User: A phenylalanine on a loop, with histidines nearby, marks this site on the bleomycin resistance protein. The binder is a nanobody, numbered sequentially rather than by an antibody scheme.

Target: MRPAARAREGWVNAPDESPDLGALPRGTRRQREHRHGRAAEKADTMTTPSTDHAKRLAKLLREDLAAGGFDIPHSLALELVAHQLGTRDWNVLAAALRKNISRYEISPGVPVLRVMSMTHALPFYVGYLGFRLDWEHRFEPGTPAYAQVSRSQAVLHLSEHHGDGSPNGVVWLPVADVAALQRELHARPDAPMRPGIERDAPGGPTLEVIDPYGNVLRFAQAGSD

Starting nanobody: QVQLQESGGGLVQAGGSLRLSCAASGNTISNWRVGWYRQAPGKEREFVAGIYKKSTFYADSVKGRFTISRDNAKNTVYLQMNSLKPEDTAVYYCAAIDYREGPYYWGQGTQVTVSS

This is the structural model for those sequences.
């Protein structure tokens, strides 16, 4: 299976030729990461197991044994609780209990922004804002494009498709140092704008950038809320 | 992970019709970009039809004869092929782009043979 033979049909880079590649990759582990061990599958008691609950069981075990004349180390009590709950050691139990909580996590969102022309949008996002083009797809030349760009942990989709995005859409993007970002953007050759920093913005000092299509990116130096 | 399974291919006389199906499993593809592609012997794979949300796209060689559609309840994309010609003979592949990760997922293909 070789979609990579078609630069025009989709991937400009990344997808490799392979039976199983779409760079696919996705990698095979995403599915395994979302699965959890049997110890975390479900509680059939009134109480949902947690690491803190398991630690309390170990403390009670140690106290009960001491009352019966047996003094054991706390670490041994933890290992005994882990064994009775069906894992080989405490580290395995604690990791499984943490993973059980994580299966309910929602991953960071990927905003979809409407652009009218990828040819003009990419110089703004890649050349000016310093994003990387990860991939771009068209069904064939002349059809609307759809692309992913990223910088650090921020991931955006850019779409030429009618019906994607929202008019005057806003994306709020935390940054570690908004003044450093401002200096970077100010220093770009042929910069399309010179954004200031609003120090009293909600969520901290904020630099706002508006793309050629009215999409608003708010880069905020988030503090504690 | 998504697995795509094409079906509905076969041998048909020129002027006939077939309906191809691309059934997805492992994840919902209702908001994904999904396309049909075909590859005749000795030729490169070429785009046939694509669907994204309410929009459909067709190669010039099939406009007016082929219709792409989607049934989200069945997690399946269809290609209705009417007025088939010998030139439509090819292996037809379904492909989908993961909305978040971008890589193509491809089916294994289904053979369509149009005899004179």
């Amino acid at each position: 299976m070789r979609p990579a033979a078609r630069a025009r049909e989709g991937w400009v880079n990344a997808p490799d030729e392979s039976p199983d590649l779409g760079a696919l990759p996705r990698g095979t582990r995403r599915q395994r990461e979302h699965r959890h061990g049997r110890a975390a599958e479900k509680a059939d008691t009134m109480t949902t197991p947690s690491t803190d609950h398991a630690k309390r069981l170990a403390k009670l075990l140690r106290e009960d044994l001491a009352a019966g004349g047996f003094d054991i180390p706390h670490s041994l009590a933890l290992e005994l609780v882990a064994h009775q709950l069906g894992t080989r050691d405490w580290n395995v139990l604690a990791a499984a209990l943490r993973k059980n909580i994580s299966r309910y996590e929602i991953s960071p969102g990927v905003p979809v922004l409407r652009v009218m022309s990828m040819t003009h949008a990419l110089p703004f996002y890649v050349g000016y804002l310093g994003f990387r083009l990860d991939w771009e797809h068209r069904f064939e030349p002349g059809t609307p494009a759809y692309a992913q760009v990223s910088r650090s942990q921020a991931v955006l989709h850019l779409s030429e498709h009618h019906g994607d995005g929202s008019p005057n859409g806003v994306v709020w993007l935390p940054v570690a140092d908004v003044a450093a970002l401002q200096r970077e953007l100010h220093a770009r050759p042929d910069a399309p704008m010179r954004p200031g920093i609003e120090r009293d913005a909600p969520g901290g000092p904020t630099l706002e950038v508006i793309d050629p299509y009215g999409n608003v990116l708010r880069f905020a130096q988030a503090g504690s809320d | 992970q998504v697995q795509l399974q094409e079906s509905g291919g076969g041998l048909v006389q020129a002027g006939g019709s077939l309906r191809l199906s691309c059934a997805a499993s492992g994840n919902t593809i209702s908001n994904w970009r999904v396309g049909w592609y075909r590859q005749a012997p000795g030729k490169e794979r070429e785009f046939v039809a694509g669907i994204y949300k309410k929009s459909t796209f067709y190669a010039d060689s099939v406009k007016g004869r082929f219709t792409i559609s989607r049934d989200n309840a069945k997690n399946t994309v269809y290609l209705q092929m009417n007025s088939l010609k010998p030139e439509d003979t090819a292996v037809y592949y379904c492909a989908a782009i993961d909305y978040r990760e971008g890589p193509y997922y491809w089916g294994q293909g289904t053979q369509v043979t149009v005899s004179s």

Reply: Every structure and outcome here is a computed prediction, with nothing measured. Each candidate is compared with the template, the best design so far.

User: The binder's Gly35, in CDR1, grazes target Phe139. Is aspartate in place of Gly35 likely to hurt the interaction?

Reply: Yes, it is predicted to hurt badly, leaving no reliable pose. There may be little room for a side chain here. The template stays.

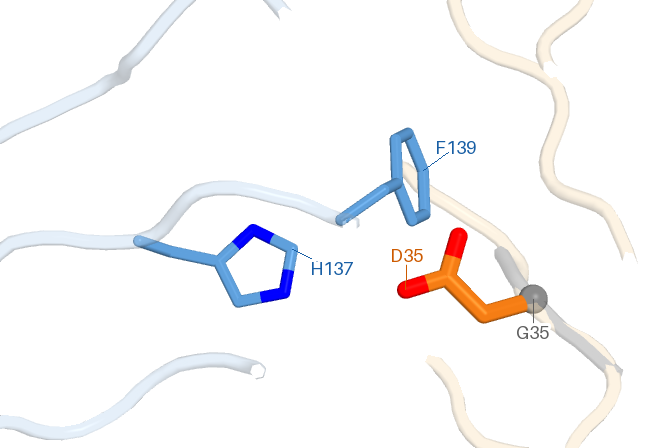
Aspartate (orange) in place of Gly35 (gray), overlaid on the template's pose, with target His137 and Phe139 (blue). Here and below, any dashes link polar atoms that lie close in one sampled model; the text counts only contacts that most of the models share.

User: What is your verdict on phenylalanine in place of Ala59 and proline in place of Gly102? The originals just brush target Glu140 and Trp135, respectively.

Reply: Neutral; predicted binding is flat, so neither is kept. Both new residues settle against those neighbours, but the binder shifts, losing hydrogen bonds to target His161 and Trp135. Gains and losses may cancel.

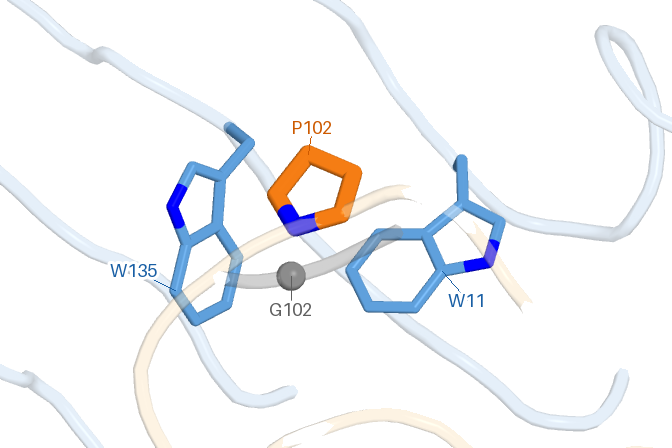
Proline in place of Gly102, with target Trp11 and Trp135.

User: Binder Arg33 hydrogen-bonds to target His137 and His161 and lies against Phe139 and Tyr146. Is leucine in place of Arg33, with aspartate in place of Gly102, likely to strengthen binding?

Reply: No, predicted binding is far weaker, and both are dropped. No dependable pose emerges to show which mutation is responsible.

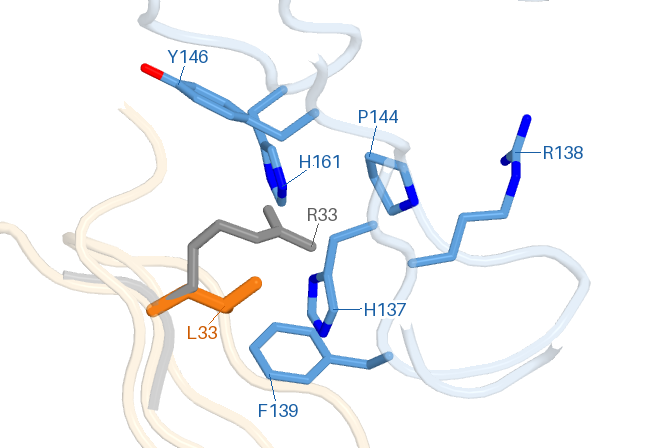
Leucine in place of Arg33, overlaid on the template's pose, with target His137, Phe139, Tyr146 and His161.

User: In CDR3, Arg100 sits near the target's similarly charged Arg30. What happens to affinity with proline in place of Arg100 and methionine in place of Gly102?

Reply: Predicted affinity falls, so the template stands. Binder Pro100 and Tyr99 meet target Trp135, but binder Glu101 loses its backbone hydrogen bond there, and Met102 finds no steady partner. Reshaping the loop may cost more than relieving repulsion gains.

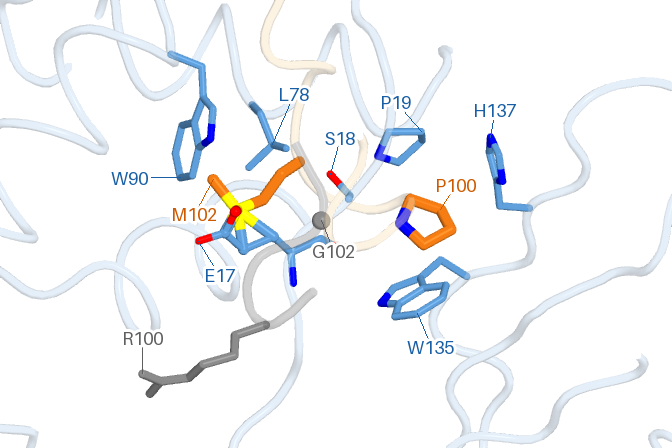
Proline in place of Arg100 and methionine in place of Gly102, with target Trp90, Trp135 and His137.

User: In CDR2, Tyr52 touches target His161 and hydrogen-bonds to Asp164, while Phe57 covers target Phe139, Thr143, Pro144 and His161. Is a candidate with phenylalanine in place of Tyr52 and valine in place of Phe57 better, worse or the same?

Reply: About the same in the predictions, and not kept. Phe52 contacts target Tyr146 and His161 but loses the Asp164 bond; Val57 retains only target Thr143 and Pro144. A new hydrogen bond from binder Ser55 to target His161 may compensate.

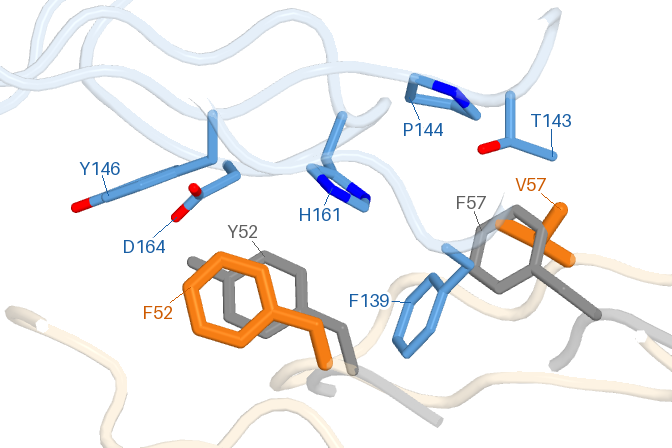
Phenylalanine in place of Tyr52 and valine in place of Phe57, with target Phe139, Pro144, His161 and Asp164.

User: Binder Ile51 skims target Phe139. Is phenylalanine in place of Ile51, with glycine in place of Tyr52, a favourable change?

Reply: No, it is predicted to be very unfavourable, with no trustworthy pose, and is discarded. Removing the ring beside target His161 could be responsible, as could crowding at binder position 51.

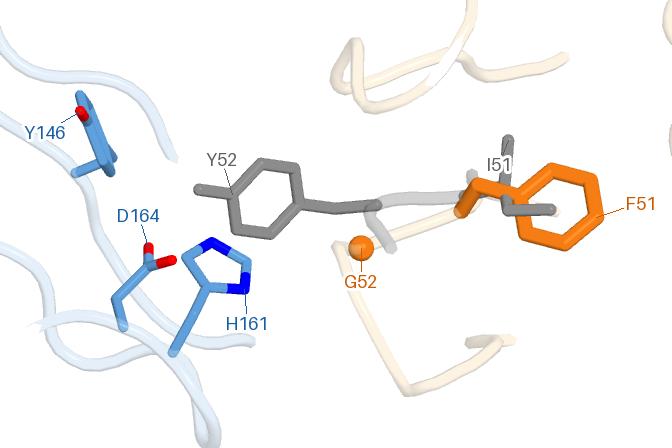
Glycine in place of Tyr52 and phenylalanine in place of Ile51, with target Tyr146, His161 and Asp164.

User: Ile97, in CDR3, rests on target His137. Would valine in place of Ile97, with isoleucine in place of Phe57, hurt the interaction?

Reply: No, the modelled interaction stays about the same, as does the template. Ile57 keeps target Phe139, Thr143 and Pro144, and Val97 touches target His137 and Trp11. Smaller hydrophobic side chains seem adequate here.

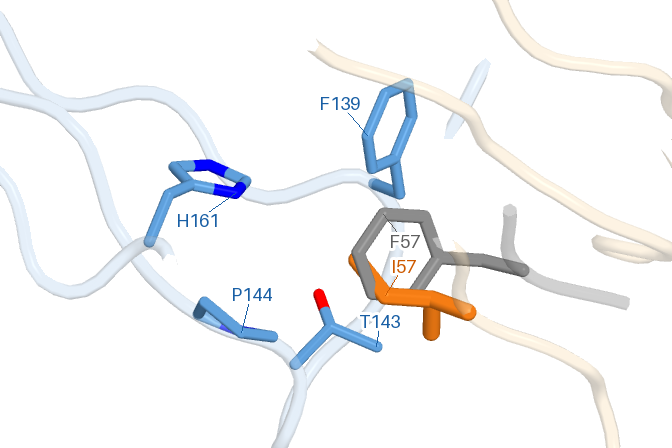
Isoleucine in place of Phe57, with target Phe139, Thr143, Pro144 and His161.

User: Binder Tyr99 leans on target Tyr146, and its backbone hydrogen-bonds to target His157; binder Gly50 grazes target Phe139. How do you judge leucine in place of Gly50 with phenylalanine in place of Tyr99?

Reply: Unfavourable; predicted binding drops sharply, no pose is reliable, and neither is kept. Phenylalanine preserves the ring and backbone, so leucine's bulk is the likelier cause, though it is not tested alone.

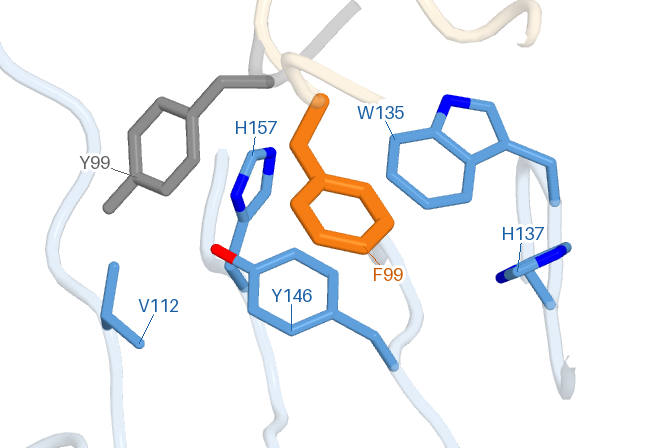
Phenylalanine in place of Tyr99, with target Trp135, His137, Tyr146 and His157.

User: Back beside target Phe139, is phenylalanine in place of Gly35 likely to strengthen binding?

Reply: No, it is expected to weaken it greatly, with no settled pose. A charged and an aromatic replacement both fail, suggesting a lack of space. Glycine stays.

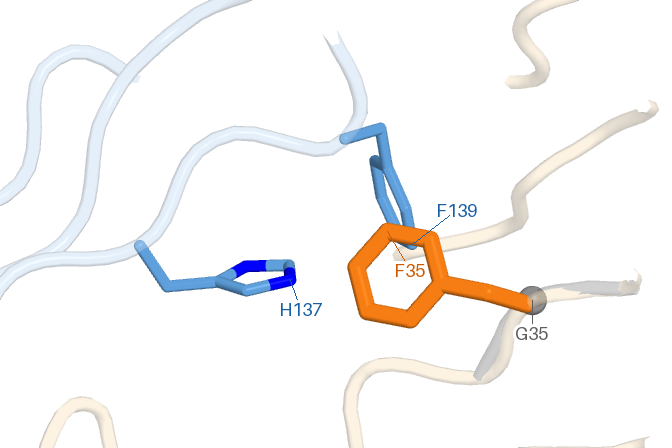
Phenylalanine in place of Gly35, overlaid on the template's pose, with target His137 and Phe139.

User: Tyr104, in CDR3, touches and hydrogen-bonds to target His137. What does phenylalanine in place of Tyr104 do to affinity?

Reply: Computed affinity holds steady. The ring still meets His137, so the hydroxyl appears dispensable. The template is unchanged.

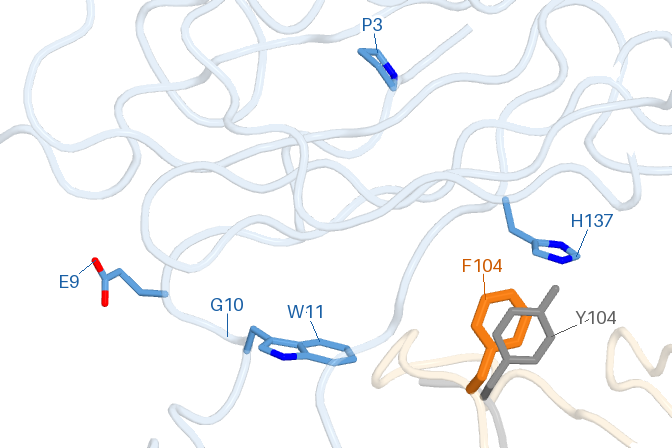
Phenylalanine in place of Tyr104, with target Trp11 and His137.

User: Binder Arg33 bonds to target His137 and His161, while Ser55, in CDR2, has no steady contact. How does serine in place of Arg33, with asparagine in place of Ser55, compare with the template?

Reply: Better, by prediction, and this candidate becomes the template. Asn55 hydrogen-bonds to the backbone of target His162. Ser33 makes only faint contact, while binder Tyr99 now lies against target Trp135 and His137, hydrogen-bonding to the latter. The smaller serine may make way for Tyr99, but neither mutation can be credited alone.

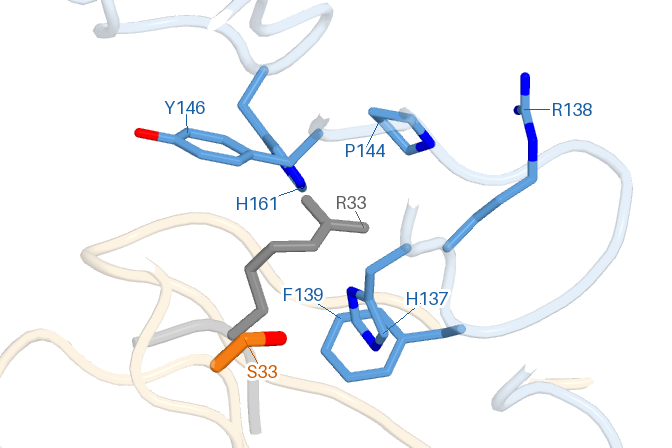
Serine in place of Arg33, with target His137, Phe139, Tyr146 and His161.

User: Binder Ser33 brushes target His137 and Phe139, and Gly102 now lacks a steady partner. Is aspartate in place of Ser33, with proline in place of Gly102, favourable?

Reply: No, the prediction is unfavourable, and both are dropped. Asp33 hydrogen-bonds to target His137 and Pro102 meets target Trp135, but binder Tyr99 loses those same interactions. The newcomers may displace a better partner.

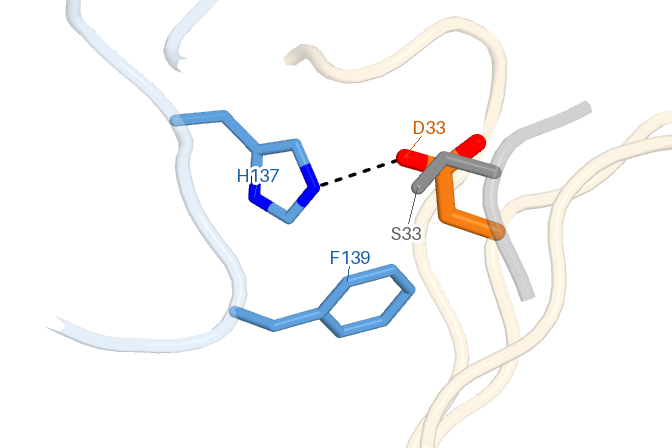
Aspartate in place of Ser33, with target His137 and Phe139.

User: Binder Tyr52 still contacts target His161 and Asp164. Is serine in place of Tyr52, with aspartate in place of Ser33, likely to hurt?

Reply: Yes, the predicted harm is severe, with no credible pose. Losing the ring plausibly adds to any cost of the aspartate. The template stays.

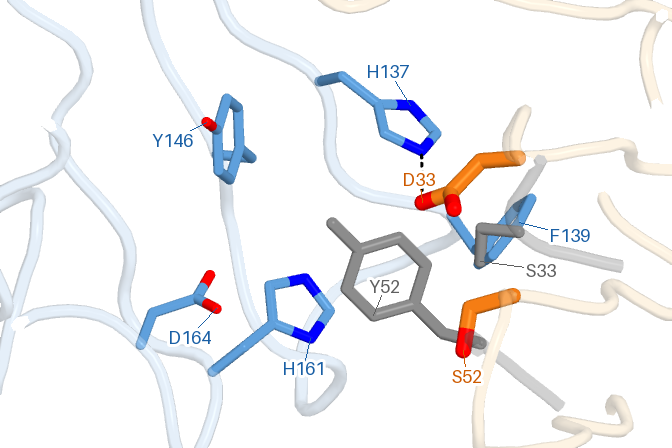
Aspartate in place of Ser33 and serine in place of Tyr52, with target His137, Phe139, His161 and Asp164.

User: Asn31, in CDR1, has no lasting contact, and binder Tyr104 now only skims target His137. What is your verdict on threonine in place of Asn31 with methionine in place of Tyr104?

Reply: Favourable; predicted binding goes up, and both join the template. In the shifted pose Met104 nestles against target His137, perhaps because a flexible chain fits better. Thr31 has no steady contact but could contribute indirectly.

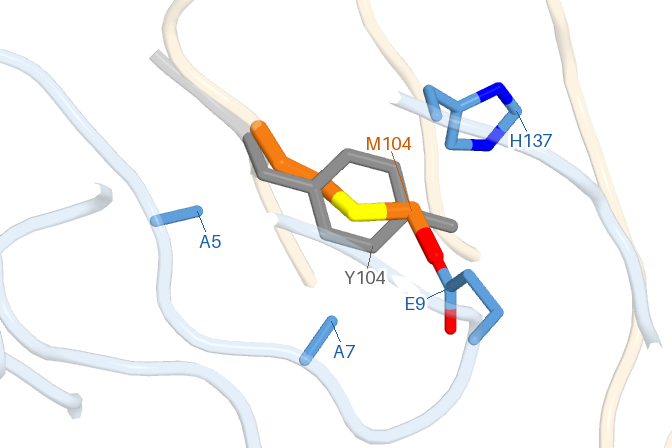
Methionine in place of Tyr104, with target Glu9 and His137.

User: Pro103, in CDR3, makes no consistent target contact. Is isoleucine in place of Pro103 likely to strengthen binding?

Reply: Yes, binding is predicted to strengthen, and the mutation is kept. Ile103 presses against target Trp90. This hydrophobic contact probably outweighs a hydrogen bond lost between binder Tyr37 and the backbone of target Phe139.

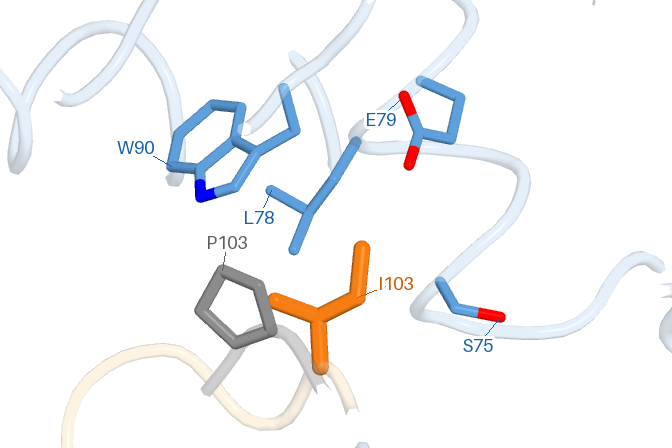
Isoleucine in place of Pro103, with target Ser75, Leu78, Glu79 and Trp90.

User: Binder Tyr52 still bonds to target Asp164, and Phe57 covers the patch around target Pro144. What happens to affinity with lysine in place of Tyr52 and glycine in place of Phe57?

Reply: Predicted affinity falls steeply, so neither is kept. Lys52 forms a salt bridge with target Asp164, but binder Lys53 loses its own, and Gly57 merely grazes target Trp11. Trading salt bridges probably cannot repay the loss of two rings.

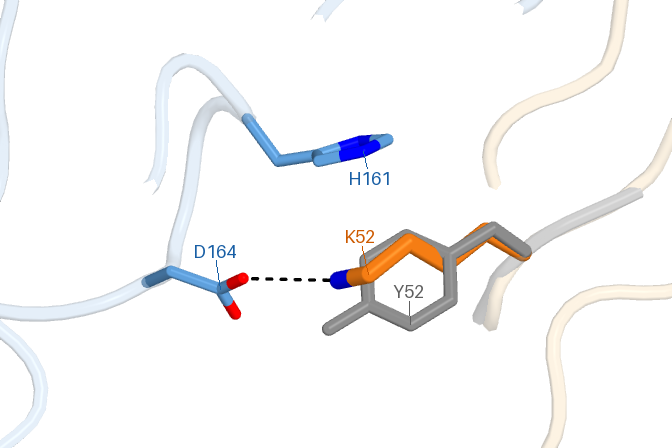
Lysine in place of Tyr52, with target His161 and Asp164.

User: Which design is best overall?

Reply: The one carrying Thr31, Ser33, Asn55, Ile103 and Met104. It is predicted to bind far better than the start, with a confidently modelled interface.

Its sequence: QVQLQESGGGLVQAGGSLRLSCAASGNTISTWSVGWYRQAPGKEREFVAGIYKKNTFYADSVKGRFTISRDNAKNTVYLQMNSLKPEDTAVYYCAAIDYREGIMYWGQGTQVTVSS

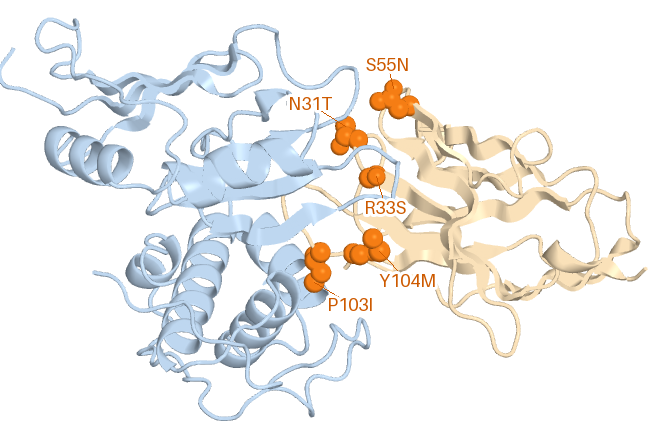
The final complex, with the target pale blue, the binder pale orange and the mutated side chains as orange spheres.

User: What does this target want from a binder?

Reply: The predictions favour hydrophobic CDR3 side chains against the target's rings: binder Ile103 on target Trp90, Ile97 on His137, and Tyr99 across Trp135, His137 and Tyr146. Binder Glu101 adds a hydrogen bond to target Trp90.

Elsewhere, they favour an aromatic ring at binder position 52 against target His161, and a hydrophobic side chain at 57 over target Thr143 and Pro144. Binder Lys53 pairs with target Asp164, and framework Phe47 covers target Phe139. In the binder, small Ser33 with hydrogen-bonding Asn55 is supported only as a pair, as is Thr31 with Met104.

The predictions argue against aspartate or phenylalanine at binder position 35. Less certainly, since these mutations come paired, they also discourage bulk at 50 or 51, leucine or aspartate at 33, and losing the ring at 52. New contacts seem of little use when they only displace existing ones.